The starting design is a 90-residue minibinder that lays its second and third helices against the target, a methylated-DNA-[protein]-cysteine S-methyltransferase DNA binding domain-containing protein from the Microgenomates group. Every structure and binding outcome here is computed, not measured.

Target: MKLDKVFEIVSKIPKGKVMTYGQIAKILDTNPRLVGFALHRNKDIEKVPCHRVVKSDGHLATGYAHGGIEKQRDKLEQEGILFAGNRIDLQKSLFS

Starting design: GKEEEIKRLTREMILVYDKDEDKFEELFNEFFNVIESSEYAYVNLGEGETEDDSLDIIEPLLAKIIFEYVEEGSDRSIEESVDLFMDLIR

The two are predicted to dock like this:
Amino acid sequence: MKLDKVFEIVSKIPKGKVMTYGQIAKILDTNPRLVGFALHRNKDIEKVPCHRVVKSDGHLATGYAHGGIEKQRDKLEQEGILFAGNRIDLQKSLFS
Amino acid sequence: GKEEEIKRLTREMILVYDKDEDKFEELFNEFFNVIESSEYAYVNLGEGETEDDSLDIIEPLLAKIIFEYVEEGSDRSIEESVDLFMDLIR
């Protein structure tokens, strides 16, 4: 199932790195919005660190479920992600 | 108009979510195509927010309605769930 595959991919993102919704969608041959939809089902943020999934322009998604943009940013900064304004420098932080 | 199409797509997504994953994805893609061409692409915008921010809000509301109906065993009828969703995005 594609939902399980989304969780599998996200579970492999290391601390200090991010992936984009578009990157995951390309791997699974699907829509980035469906990736986001699947991640809203996540009940175990320790195994599936969905806070490490961000938009392709480096912004955080407004609809992040586990405490909103401020919480997501706090988690990423604690993990060593650098923001320039409201954007992550994807060139430095993208997991591939 | 677009409201009736959005209601139809929401209803169909609820009905097929746990039964036909390929059909669900097809409906999901069509739903967001319709939303993007509608007035709903701009609802719930605050100062400095964009159409993309509105869509980022609509997606979790859709997820909430579908998961509550399908996985959590809602007492609402399917039409009540669709109406609730429309109220949330208006």

The binder's F24, F28, A63, I66 and F67 gather around F37, on a target helix. Nearby, the binder's acidic residues pair with the target's K2, R33, R41 and K55. Each variant is built on the working design, the best so far, and compared with it.

The first variant combines D53N, L62K and E71Q in helix 3. D53 grazes the target's K55 and T62, L62 grazes its F37, and E71 forms a salt bridge with its R41. With these swaps in the binder, predicted affinity falls sharply. No reliable pose emerges, so the cause is unclear, though every swap makes the binder less negative opposite a basic surface.

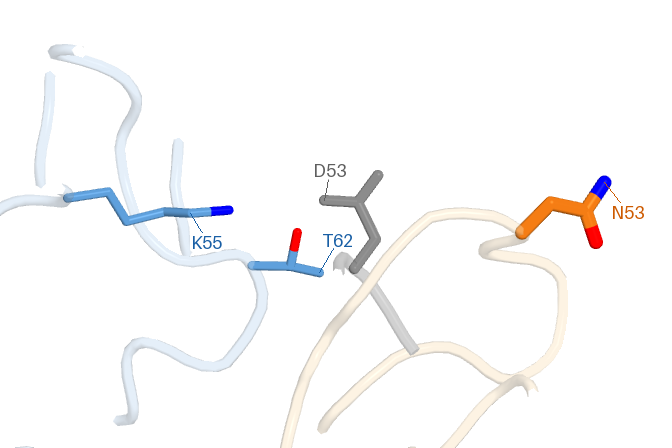
D53N laid onto the earlier design's pose near the target's K55 and T62, with the old side chain gray, the new one orange and target residues blue, as in all close-ups. Throughout, dashed lines are the polar contacts of just the one model drawn; the text counts only contacts that most of the models share.

F28Y and F67N change rings in helices 2 and 3. F28 rests against the target's R33, L34 and F37, and F67 against its F37, H40 and R41. The computed verdict is a badly impaired binder. The pose is again uncertain; both swaps may bring unwelcome polarity to the patch around the target's F37.

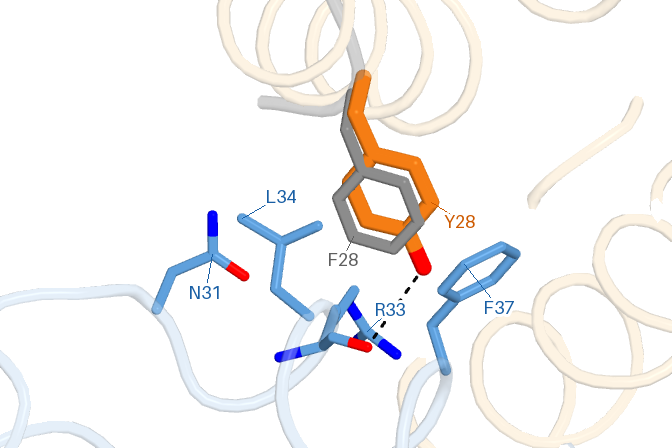
F28Y with the target's N31, R33, L34 and F37.

P60A replaces a helix 3 proline that leans on the target's H40. This form is predicted to grip the target more tightly. A60 only brushes the target's H40 and G63, but its neighbors gain: L55's backbone hydrogen-bonds to the target's R33, D56 bonds to the backbone of its T62, and E59 forms a salt bridge with its R33. Restoring a backbone NH probably lets the helix settle better. P60A enters the working design.

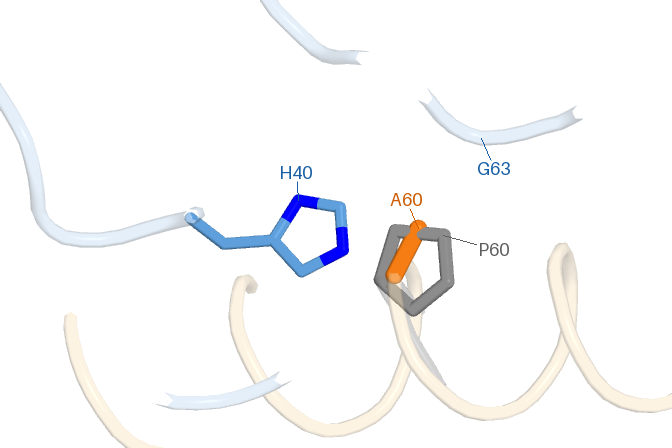
P60A with the target's H40 and G63.

N29S, A63S and F67L come together. N29, in helix 2, hydrogen-bonds to the target's N31, A63 sits against its F37 and H40, and F67 spans its F37, H40 and R41. In the model, this looks like a worse binder than the working design. Both serines keep the old contacts and Y17 picks up the target's R41, but L67 loses steady touch with the target. The missing ring is the likeliest cost.

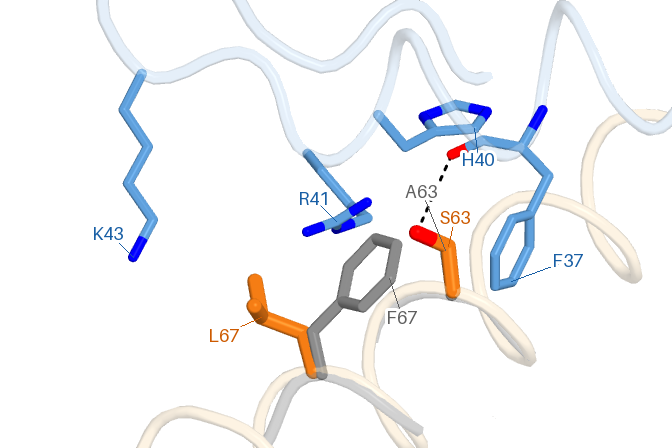
A63S and F67L with the target's F37, H40, R41 and K43.

F67Y adds a hydroxyl to the ring lying against the target's F37, H40 and R41. The swap is likely neutral for binding. Y67 keeps that packing and hydrogen-bonds to the backbone of the target's F37, perhaps just repaying the cost of taking the hydroxyl out of water. The working design keeps F67.

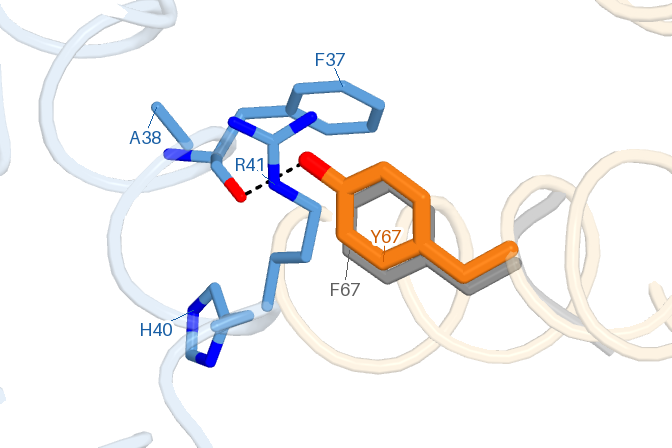
F67Y with the target's F37, A38, H40 and R41.

The next swaps are E21A, F28L and E59N. E21, in helix 2, touches the target's M1 and K2, and F28 covers its R33, L34 and F37. E59 lies along the target's G36, F37 and H40, with hydrogen bonds there and a salt bridge to its R33. When these go in, predicted affinity falls. A21 loses contact, L28 reaches only the target's L34, and N59 touches its F37 and trades the salt bridge for a bond to its R33 backbone. Any of these shortened side chains could be responsible.

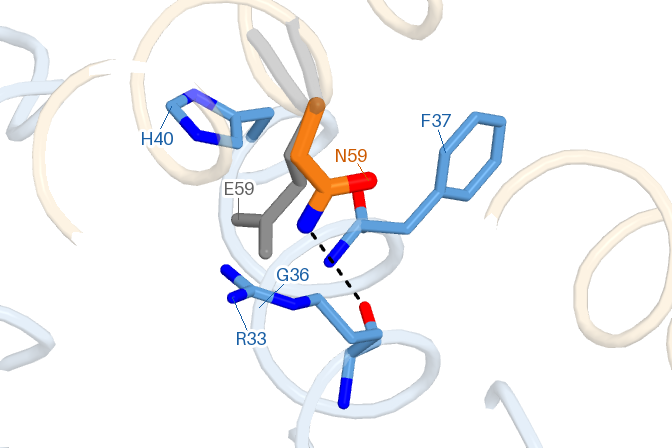
E59N with the target's R33, G36, F37 and H40.

Y17F and E49M both fall in loops. Y17 touches the target's L3 and F37, while E49 has no lasting contact. The predicted verdict is an improved binder. F17 keeps its packing and adds the target's R41, and salt bridges form from D18 to the target's R41 and from E71 to its K43. M49 stays clear of the target. Dropping the hydroxyl may let the ring seat better, although an indirect effect of M49 is possible. Both swaps carry forward.

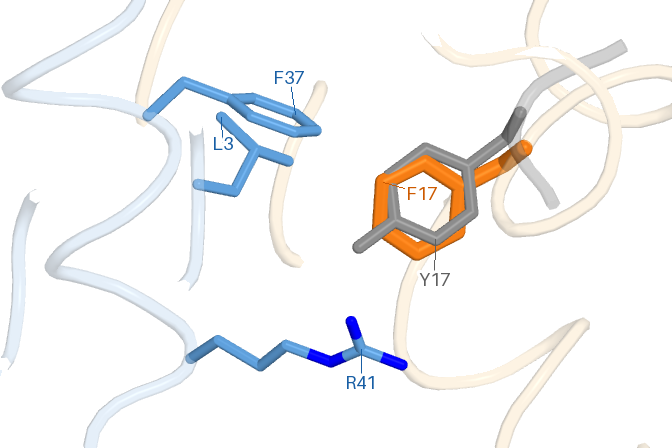
Y17F with the target's L3, F37 and R41.

E71G removes the side chain that pairs with the target's R41 and K43. This form is expected to grip just as tightly. G71 makes no lasting contact, which suggests those salt bridges add little, perhaps because water competes for the charges. E71 stays.

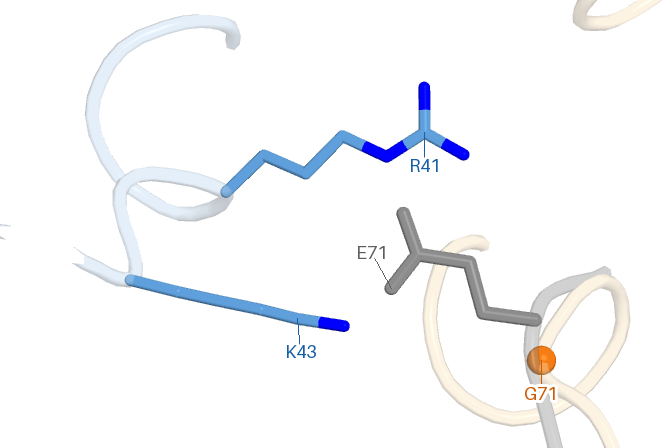
E71G with the target's R41 and K43.

F28Y is now paired with L55K. F28 lies against the target's R33, L34 and F37, and L55 bonds through its backbone to the target's R33. The variant looks like a worse binder in the prediction. Y28 keeps its packing and adds a bond to the backbone of the target's R33, and K55 keeps the backbone bond. However, F17 slips off the target's L3, and L62 off its F37. The hydroxyl may disturb the fit, or the lysine may repel the target's arginine.

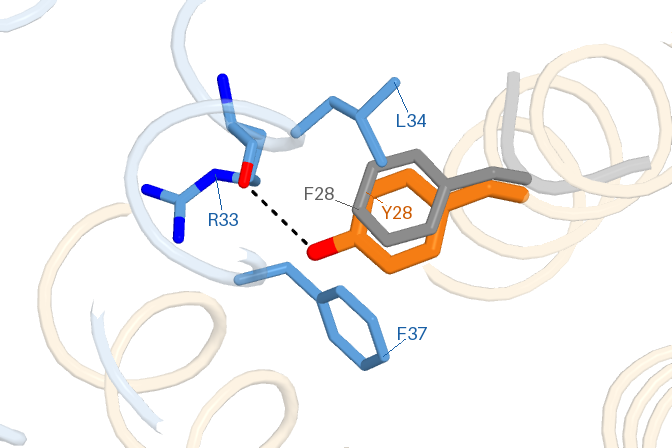
F28Y with the target's R33, L34 and F37.

I57R, E59I and A60F cluster in helix 3. I57 touches the target's T62, E59 engages its R33, G36, F37 and H40, and A60 skims its H40 and G63. The set is likely detrimental to binding. R57 loses contact, I59 offers only packing against the target's R33 and F37, and F60 reaches its H40 and A65. E36 picks up the target's R33, but D52 and D56 let go of it. The new packing seemingly cannot make up for that acidic cluster.

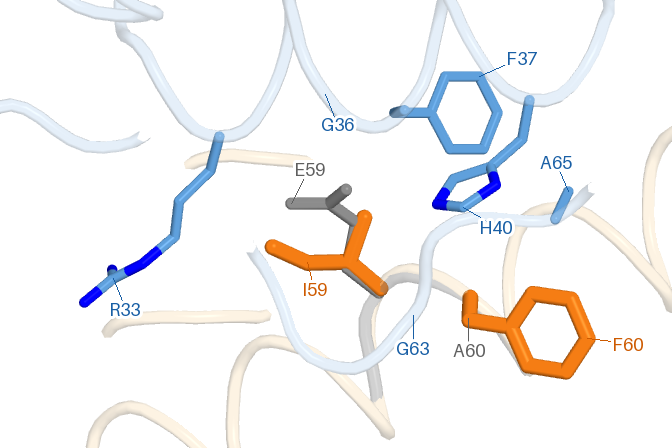
E59I and A60F with the target's R33, G36, F37, H40, G63 and A65.

F17L, L55E and L62Y follow. F17 contacts the target's L3, F37 and R41, L55's backbone bonds to its R33, and L62 rests on its F37. With these in place, computed affinity falls. E55 gains a salt bridge to the target's R33, but L17 merely grazes its R41, and Y62 its F37. Lost hydrophobic packing probably outweighs the new charge pair.

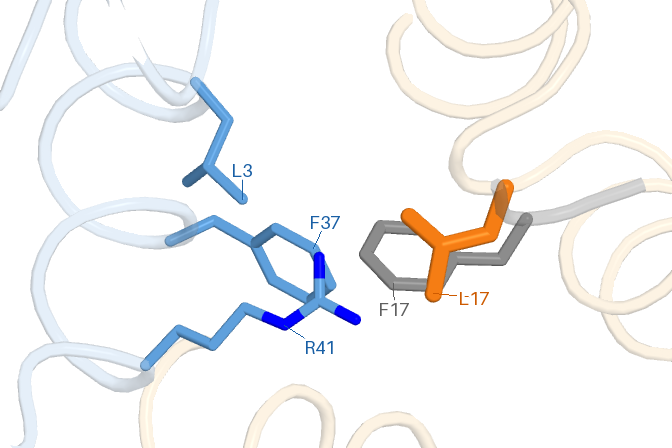
F17L with the target's L3, F37 and R41.

L55Q and E59K alter residues that hold the target's R33, L55 by a backbone bond and E59 by a salt bridge. The modelled verdict is a severely impaired binder. Q55 hardly reaches the arginine. K59 lies along the target's R33, G36 and F37 without the polar bonds, and D52 and D56 again yield the arginine to E36. Placing a positive charge beside it is the likely problem.

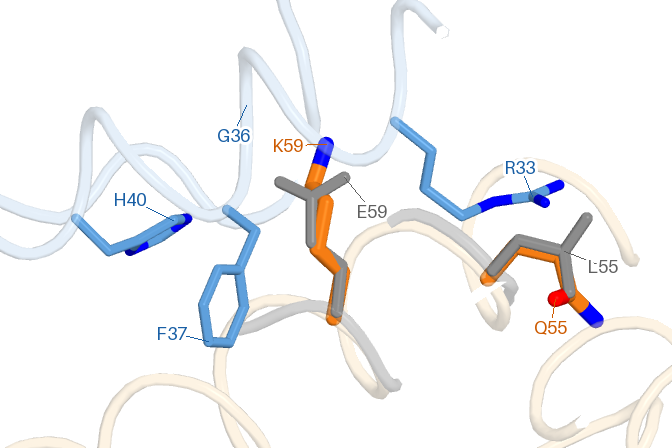
E59K and L55Q with the target's R33, G36, F37 and H40.

F32W, F67Y and R90Q arrive together. F32, in helix 2, leans on the target's R33, F67 covers its F37, H40 and R41, and the terminal R90 has no stable contact. This form is predicted to grip more tightly. W32 stays on the target's R33, Y67 again bonds to its F37 backbone, and Q90 remains free, while a few contacts elsewhere lapse. Since F67Y alone was predicted neutral earlier, a broader ring against the arginine or one less positive charge may help, but the contacts do not settle it. All three join the working design.

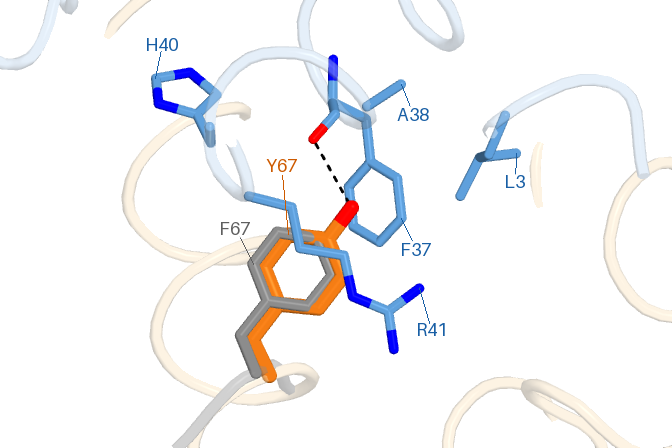
F67Y with the target's L3, F37, A38, H40 and R41.

E59M, Y67Q and E71Q run along helix 3. E59 bonds to the target's R33 and H40, Y67 covers its F37, H40 and R41, and E71 pairs with its R41. The modelled variant looks like a far worse binder. M59 keeps some packing but no polar bonds, Q67 only brushes the target's K43, and Q71 hydrogen-bonds to its R41. D18, D52 and D53 each lose a salt bridge. Given the tolerance of E71G, the swaps at 59 and 67 are the stronger suspects.

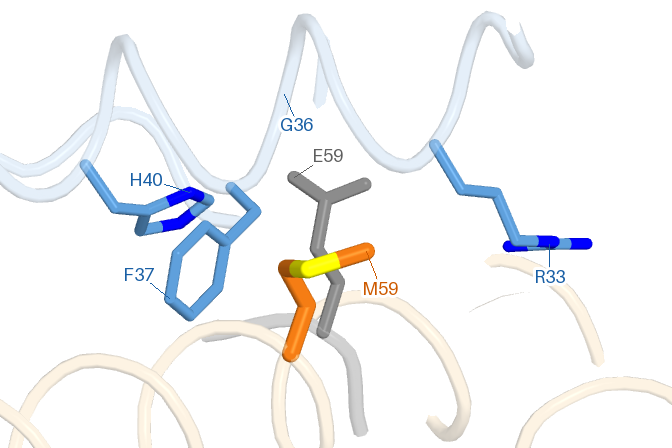
E59M with the target's R33, G36, F37 and H40.

A63P changes the small helix 3 residue tucked against the target's F37 and H40. It is likely very detrimental to binding. P63 touches the same residues, but D52 loses the target's R33 and K55, and D53 loses its K55, despite a few gains elsewhere. Proline probably distorts the helix and displaces these acids, mirroring position 60.

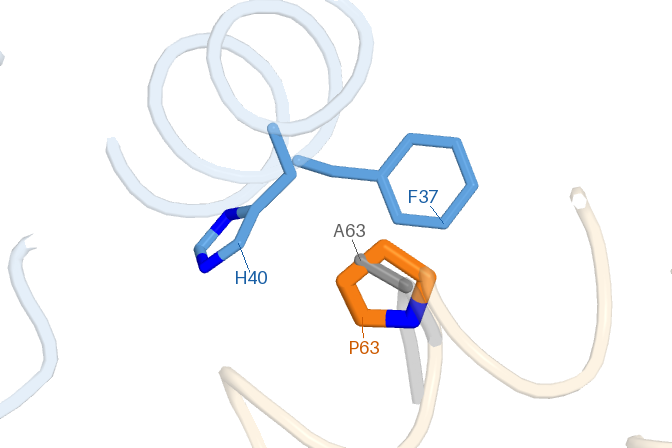
A63P with the target's F37 and H40.

L62I now accompanies A63P. L62 rests on the target's F37, and A63 on its F37 and H40. With both swaps in, predicted affinity falls steeply. I62 scarcely meets the target's F37, P63 keeps its contacts, and the same salt bridges disappear. The proline alone is enough to explain this.

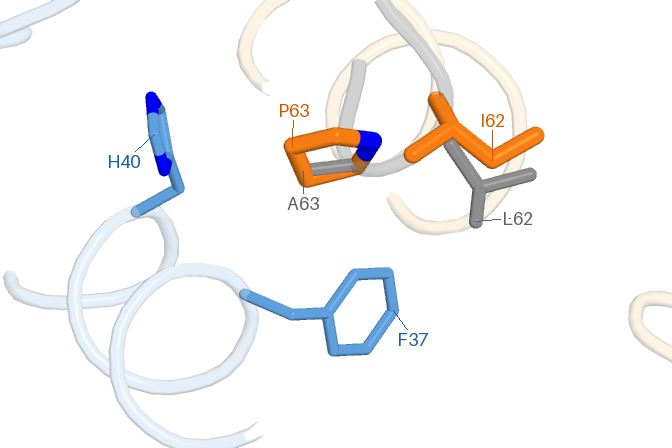
A63P and L62I with the target's F37 and H40.

E71Y puts a ring in place of the acid paired with the target's R41. The computed verdict is an equivalent binder. Y71 lies against that arginine, while F17 and D18 lose touch with it. As with glycine, the position appears permissive. E71 stays.

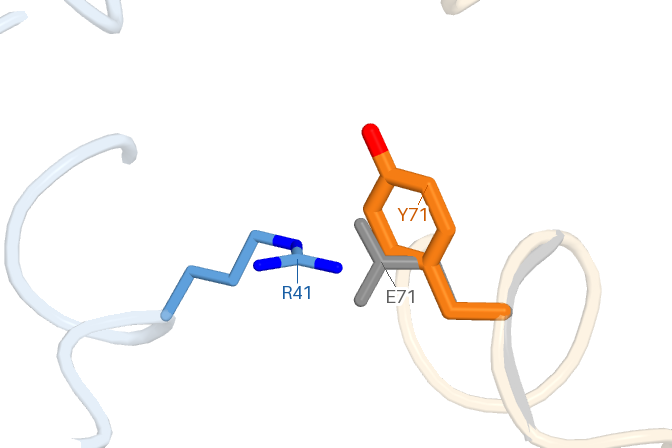
E71Y with the target's R41.

The best design overall carries Y17F, F32W, E49M, P60A, F67Y and R90Q. It has a confidently modelled interface and is predicted to bind far better than the start.

Final design: GKEEEIKRLTREMILVFDKDEDKFEELFNEFWNVIESSEYAYVNLGEGMTEDDSLDIIEALLAKIIYEYVEEGSDRSIEESVDLFMDLIQ

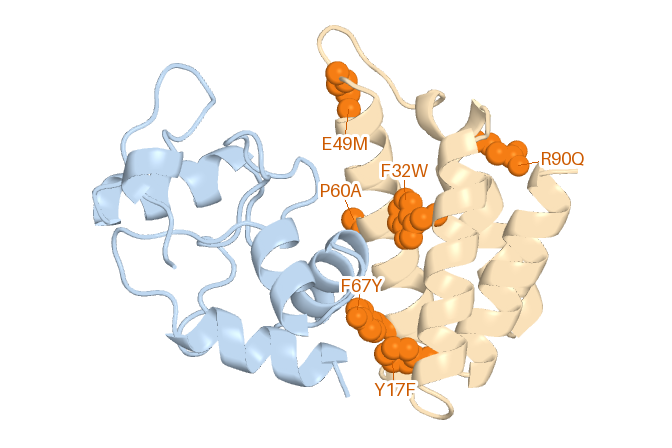
The whole final complex, with the target pale blue, the binder pale orange and side chains that differ from the start as orange spheres.

The predictions favor a hydrophobic collar around the target's F37: phenylalanine at binder positions 17 and 28, phenylalanine or tyrosine at 67, and support from F24, L62, A63 and I66. They also favor acids at binder positions 52, 53, 56 and 59 facing the target's R33 and K55, with a ring at 32 against that arginine. Every variant replacing E59 is predicted to bind worse, though each carries other swaps, a caveat that also applies to positions 17 and 28. Binder position 71 tolerates very different side chains. Helix 3 does best with alanine at 60 and 63. The changes to avoid are proline at either site, loss of the rings around the target's F37, and positive charge beside its R33.